# A nanobody against the DUF6883 domain-containing protein from Entotheonella

The nanobody covers a patch of the target made of several beta strands, an acidic loop, a short turn and the N-terminal segment. The binding effects described here come from computed structures, and neither structures nor outcomes have been measured.

Target sequence: MKLPEGEKAMIPEGKLRNYCLNESHPRGRNKARVFRRALGVTADNPQLLERLIRQSAVEGDAVVLRQDAYGIYYRVELEVEGLHQRERLRTLWIIRHDEEVPRLISAFIV

Starting nanobody: QVQLQESGGGLVQPGGSLRLSCAASGDLSNVVTVGWYRQAPGHQRELVAVKKNGFIPGYTESVKGRFTISRDNARKMVYLQMNSLKPEDTAVYYCNAVKRLGGGSGGLGRHYWGQGTQVTVSS

The predicted pose of the binder on its target:
Amino acid sequence: MKLPEGEKAMIPEGKLRNYCLNESHPRGRNKARVFRRALGVTADNPQLLERLIRQSAVEGDAVVLRQDAYGIYYRVELEVEGLHQRERLRTLWIIRHDEEVPRLISAFIV
Amino acid sequence: QVQLQESGGGLVQPGGSLRLSCAASGDLSNVVTVGWYRQAPGHQRELVAVKKNGFIPGYTESVKGRFTISRDNARKMVYLQMNSLKPEDTAVYYCNAVKRLGGGSGGLGRHYWGQGTQVTVSS
């Protein structure tokens, strides 16, 4: 299964620089360090990660995780080539009940 | 406001198939999502399948490839085709509808539930 409307996926402004790649973030810093070590991507050069996240939204293997008062939550996985080995990129998405496109919640290497 | 009534449950052997039906009535305006949940004794109710209007269906990992949700808006019906049934699929199955409540990004949805239909897969 693929993420619904993945071609129209939205990455909230600041999500990559201020969260996914922020090595000082209280909840995300370990994931951000793995991005640097596995892919060579940091907050200063987020372009590869953005491209991989958009590729994940279109091509990745998706499952539904849950639904709540705000929307439907999806997990997507995509195999990607890292600096030293193949890595598994996991992206998490919400399609809000009043919206028509996936909105990125988080991304990390599993 | 929204009434849901499930049918089609029953006893089936492993590997068998069942088709669940859900008749919807009442004020169906702004129902944007339909779904199926299930609950086994001693477990929390879990999402099985979901269909948002205009979107391809979504499934949990444990039923992907085996179950198919569909919706017939003209007949006000929601279906769950369950193939290759396993003992682990034994549960009460609930039809679900989500009504969009408000405008703007992040608007809340209100969930409506049926009474449930028992599916038993016995070896």

Numbering runs sequentially along each chain, without an antibody scheme. All mutations are in the nanobody, and each variant is compared with the parent, the best design so far.

## CDR2 and the edge strand

The first variant has glutamine in place of Phe55, proline in place of Ile56 and tyrosine in place of Ser105. Phe55 rests against target Pro4, Glu5, Ile95 and Glu100, Ile56 meets Pro4, and Ser105's backbone hydrogen-bonds to target Asp98. The result is a predicted loss. No reliable pose emerges; removing the aromatic ring may hurt, but the mutations cannot be separated.

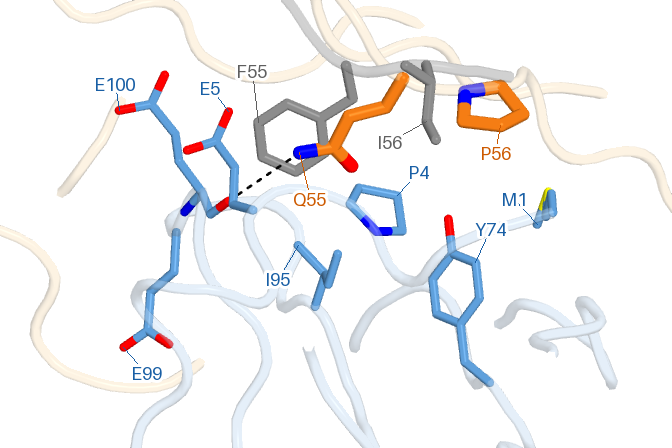
Glutamine at 55 and proline at 56 near target Pro4, Ile95 and Glu100, with old side chains gray, new ones orange and target residues blue. These views use one predicted model apiece and draw its polar contacts as dashes; the description keeps to bonds found in a majority of the models.

Next come leucine in place of Ile56, tryptophan in place of Tyr59 and isoleucine in place of Gly109. Ile56 touches target Pro4, while Tyr59 and Gly109 pair backbone to backbone with target Val64 and Ala69. Predicted binding is essentially unchanged. Trp59 keeps its pairing and reaches target Met1, Ile109 trades its bond for packing, and Leu56 loses steady contact, so the effects may cancel.

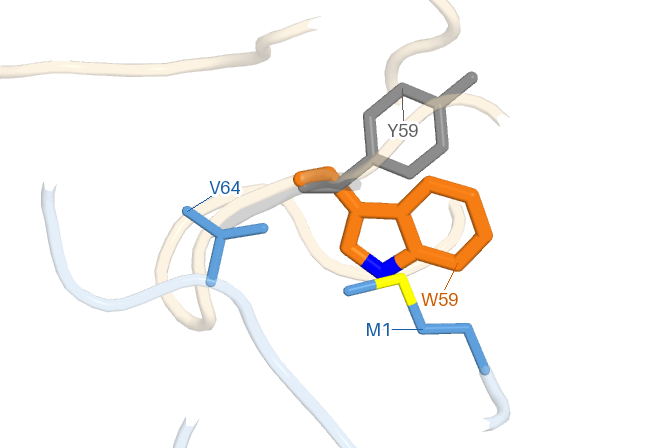
Tryptophan in place of Tyr59, with target Met1 and Val64.

## CDR3 and the acidic loop

This variant puts tyrosine in place of Thr33, tryptophan in place of Gly104 and glutamate in place of Gly107. Thr33 grazes target Gln67, Ile72 and His97; Gly104 brushes target Asp98, to which Gly107's backbone hydrogen-bonds. It is a much poorer predicted binder. Its placement is uncertain, and crowding or repulsion from the acidic loop could be responsible.

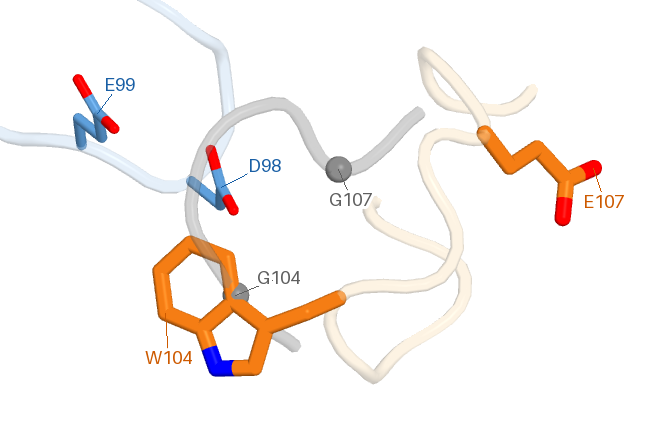
Glutamate at 107 and tryptophan at 104, overlaid on the parent's pose near target Asp98 and Glu99.

Aspartate in place of Gly104, at the fringe of target Asp98, is tested alone. A large predicted loss follows, with no dependable pose. Charge repulsion is plausible, but since tryptophan here also appears in a losing variant, the loop may simply need glycine's flexibility.

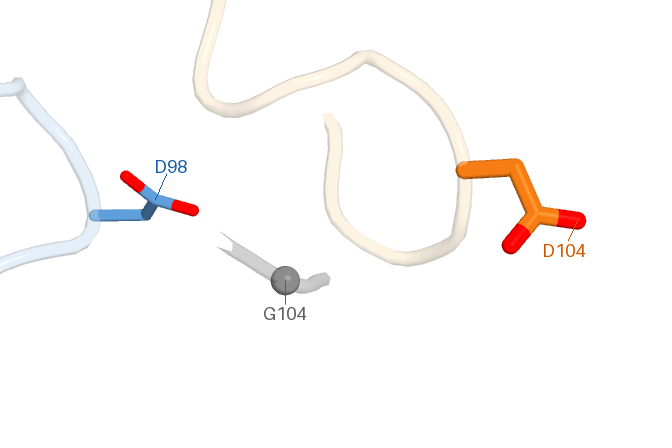
Aspartate in place of Gly104, overlaid on the parent's pose beside target Asp98.

Another variant pairs alanine in place of Pro57, which skims target Met1, with lysine in place of Gly107, whose backbone bonds to target Asp98. The predicted gain is large, and this becomes the parent. Ala57's backbone hydrogen-bonds to target Tyr74, and binder Thr33 engages target Gln67 and Ile72. Lys107 might suit the acidic loop, yet it sits near the like-charged target Arg96. Neither mutation can be credited alone.

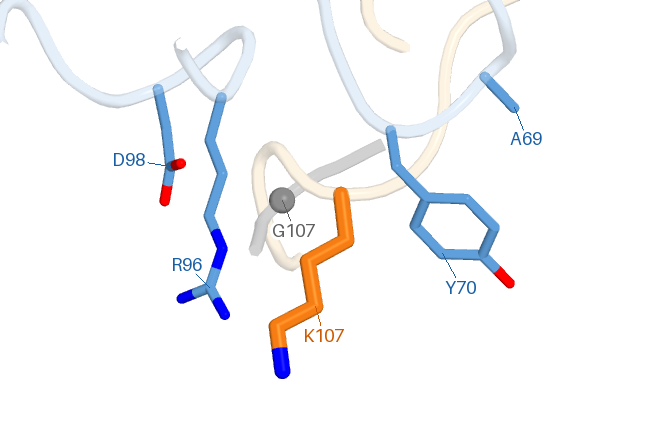
Lysine in place of Gly107, with target Ala69, Tyr70, Arg96 and Asp98.

## The strand face and adjoining turn

Now histidine goes in place of Thr33, tyrosine in place of Val50 and leucine in place of Tyr59. Thr33 hydrogen-bonds to target Gln67 and shares target Ile72 with Val50; Tyr59 touches target Met1 and pairs with Val64. Predicted binding drops sharply, leaving no trustworthy pose. Rings at 33 and 50 may be too bulky for this face.

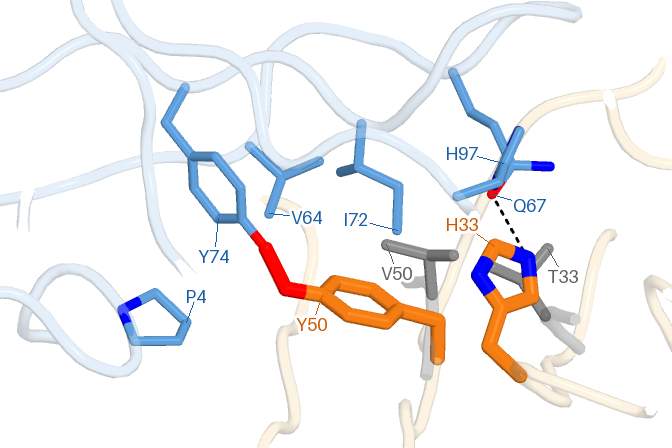
Histidine at 33 and tyrosine at 50, with target Val64, Gln67, Ile72 and His97.

Glycine in place of Tyr59 is combined with proline in place of Leu108. Tyr59 holds target Met1 and Val64, and Leu108 leans on target Tyr70. This too is a far poorer predicted binder. Pro108 still meets Tyr70, but Gly59 hardly reaches Val64 and the backbone pairing disappears. Glycine's flexibility may loosen the strand, though proline could also distort CDR3.

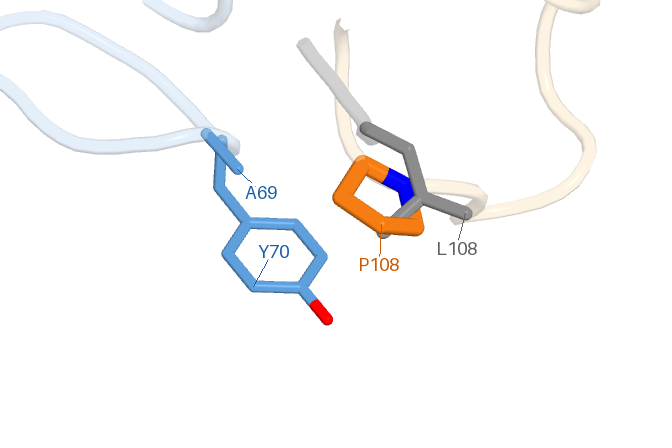
Proline in place of Leu108, beside target Ala69 and Tyr70.

Phenylalanine in place of His111 alters a CDR3 residue lying against target Gln67. It is a better predicted binder and takes over as parent. Phe111 covers both Gln67 and Asp68 of the target, while binder Asn53 and Arg100 pick up target Glu100 and Asp98. A flat, less polar ring probably sits more comfortably here.

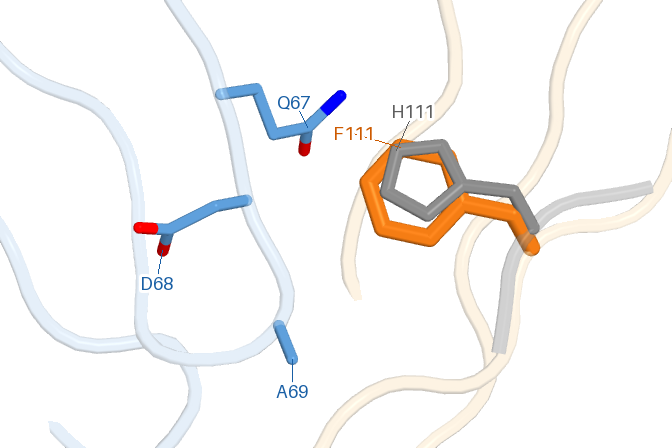
Phenylalanine in place of His111, with target Gln67, Asp68 and Ala69.

## The periphery of CDR3 and CDR1

Tyrosine in place of Gly106 changes a residue with no lasting target contact in this parent. The prediction holds level. The ring only brushes target Asp98, apparently adding little useful surface.

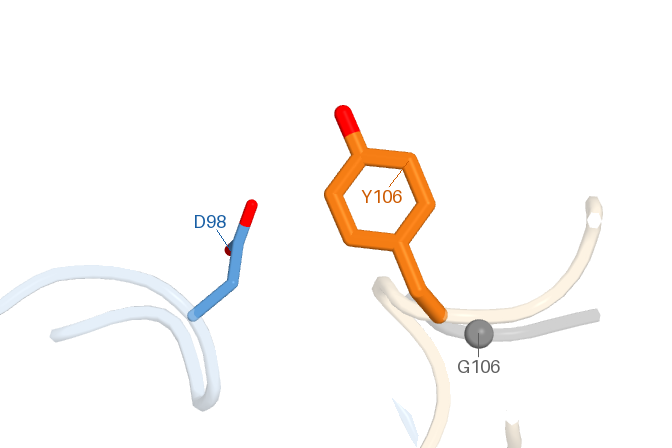
Tyrosine in place of Gly106, near target Asp98.

Threonine in place of Leu28 concerns a CDR1 position that also stays clear of the target. There is no appreciable predicted change. Thr28 remains out of contact, and a salt bridge appearing between binder Lys52 and target Glu100 brings no evident benefit.

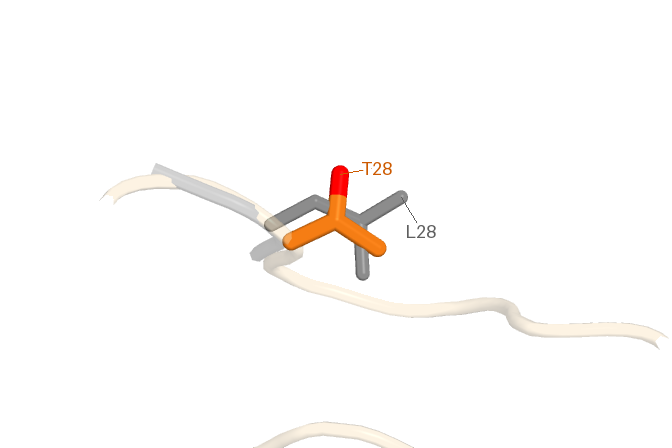
Threonine in place of Leu28, with no target residue close enough to draw.

## The CDR2 tip and the Asp98 region

Threonine in place of Leu28 returns, with histidine in place of Phe55 and proline in place of Ile56. In this parent Leu28 is out of contact, Phe55 merely grazes target Pro4 and Glu5, and Ile56 lies against those residues plus Ile95 and Glu100. The combination gives a predicted gain and becomes the parent.

His55 takes over that patch and hydrogen-bonds to both the backbone and side chain of target Glu100, while Pro56 rests on Pro4. A ring that also donates hydrogen bonds plausibly suits this partly acidic site. Thr28, still out of contact, was neutral alone, which points to the CDR2 pair. Proline also accompanied Gln55 in a losing variant, so it is no guarantee by itself.

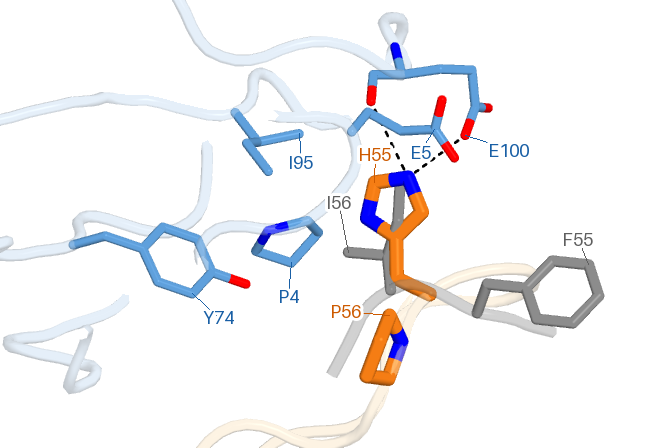
Histidine at 55 and proline at 56, with target Pro4, Glu5, Ile95 and Glu100.

Proline in place of Ala57 and glycine in place of Lys107 restore the starting residues. Ala57 now only skims target Met1, having lost its bond to Tyr74, and Lys107 lies against target Asp98. Predicted binding stays about the same, and the parent is kept. Both restored residues make only glancing contacts. The pair's earlier advantage evidently depends on the surrounding sequence.

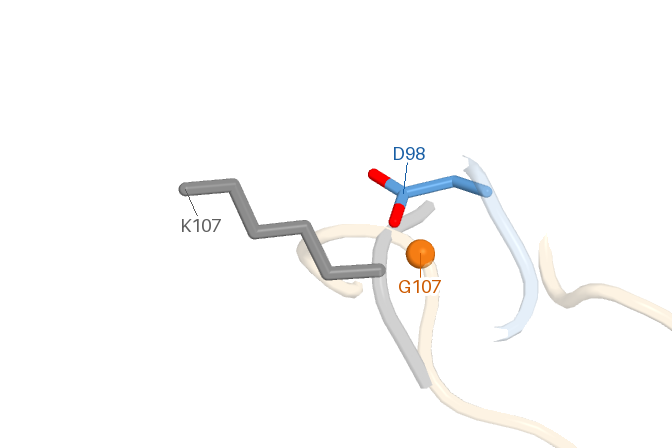
Glycine in place of Lys107, beside target Asp98.

## Around Gln67 and His97

Proline in place of Val98 comes with leucine in place of Phe111. Val98 contacts target His97, and Phe111 covers target Gln67 and Asp68. A large predicted loss results. Pro98 touches Gln67 and His97, while Leu111 shifts to target Ala69. Binder Tyr59 loses its strand pairing and binder Glu61 its salt bridge to target Arg75, suggesting that the whole nanobody shifts.

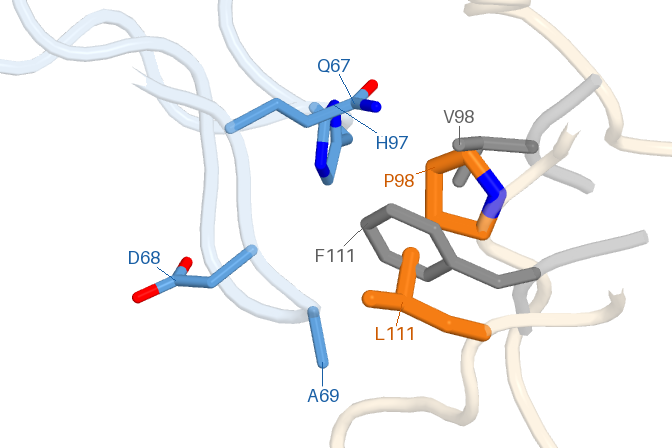
Proline at 98 and leucine at 111, with target Gln67, Asp68, Ala69 and His97.

The next variant has lysine in place of Asn53, threonine in place of Tyr59 and tyrosine in place of Phe111. Asn53 brushes target Glu100, Tyr59 pairs with target Val64, and Phe111 sits over target Gln67 and Asp68. It is a poorer predicted binder. Those contacts persist, and Tyr111 even adds a hydrogen bond to Asp68's backbone. Binder Val32 and Thr33 lose contacts, which may matter, but the local changes do not explain the result.

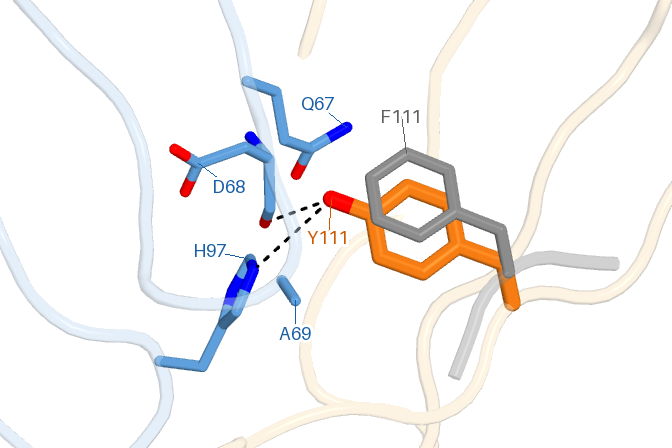
Tyrosine in place of Phe111, with target Gln67, Asp68, Ala69 and His97.

## The flanks of the interface

Leucine in place of Gly58 is joined by aspartate in place of Arg100. Gly58 lightly touches target Met1 and Val64, and Arg100 lies along target His97 and Asp98. The outcome is a predicted loss. Leu58 packs widely, including against target Pro4, Val64 and Tyr74, but Asp100 keeps only faint contact. Reversing a charge beside Asp98 may outweigh the packing, or leucine may crowd the strand.

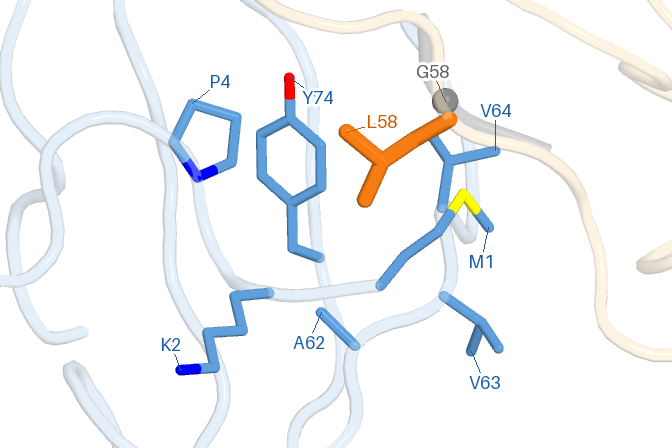
Leucine in place of Gly58, among target Met1, Pro4, Val64 and Tyr74.

Leucine in place of Thr28 reverts a residue that does not engage the target. The prediction is effectively unmoved, so threonine stays. Leu28 makes no steady contact either, consistent with a position outside the interface.

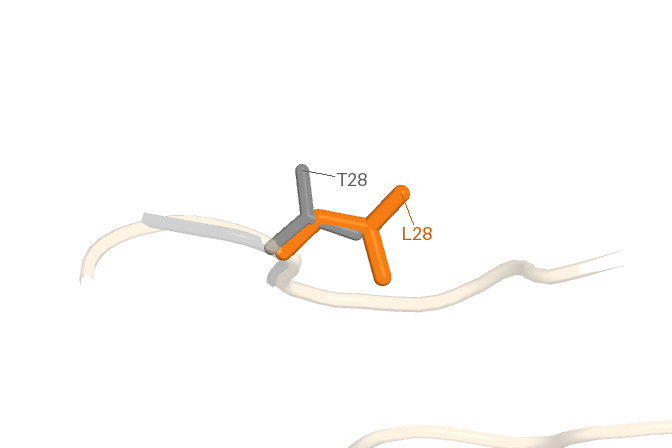
Leucine in place of Thr28, with no target residue near enough to show.

## What the target wants

The best design carries Thr28, His55, Pro56, Ala57, Lys107 and Phe111. It is a far better predicted binder than the start, with a confidently modelled interface.

Final nanobody: QVQLQESGGGLVQPGGSLRLSCAASGDTSNVVTVGWYRQAPGHQRELVAVKKNGHPAGYTESVKGRFTISRDNARKMVYLQMNSLKPEDTAVYYCNAVKRLGGGSGKLGRFYWGQGTQVTVSS

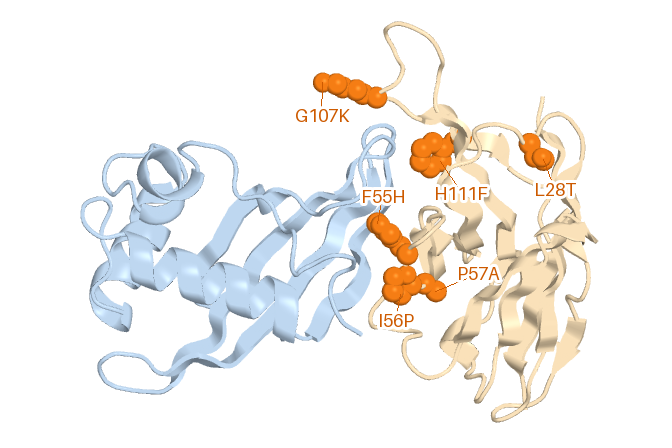
The final complex, with the target pale blue, the nanobody pale orange and side chains that differ from the start as orange spheres.

The predictions favor compact binder residues at 33 and 50 over target Ile72, and backbone pairing from binder 59 and 109 to target Val64 and Ala69. Binder Thr33, Tyr37 and Asn96 hydrogen-bond to target Gln67, with phenylalanine preferred at 111. At the CDR2 tip they favor His55 with Pro56, reaching target Glu100 and Pro4. Binder Lys52 bonds to the acidic loop's backbone, and binder Glu61 and Lys64 form salt bridges with target Arg75 and Asp61, though these were never mutated.

Near target Asp98, the predictions favor keeping binder Gly104 and Arg100 and avoiding acidic side chains. Bulky rings at 33 or 50, glycine at 59 and proline at 98 or 108 also look risky, although each was tested only in combination. Position 28 appears indifferent to leucine or threonine, and 106 to glycine or tyrosine.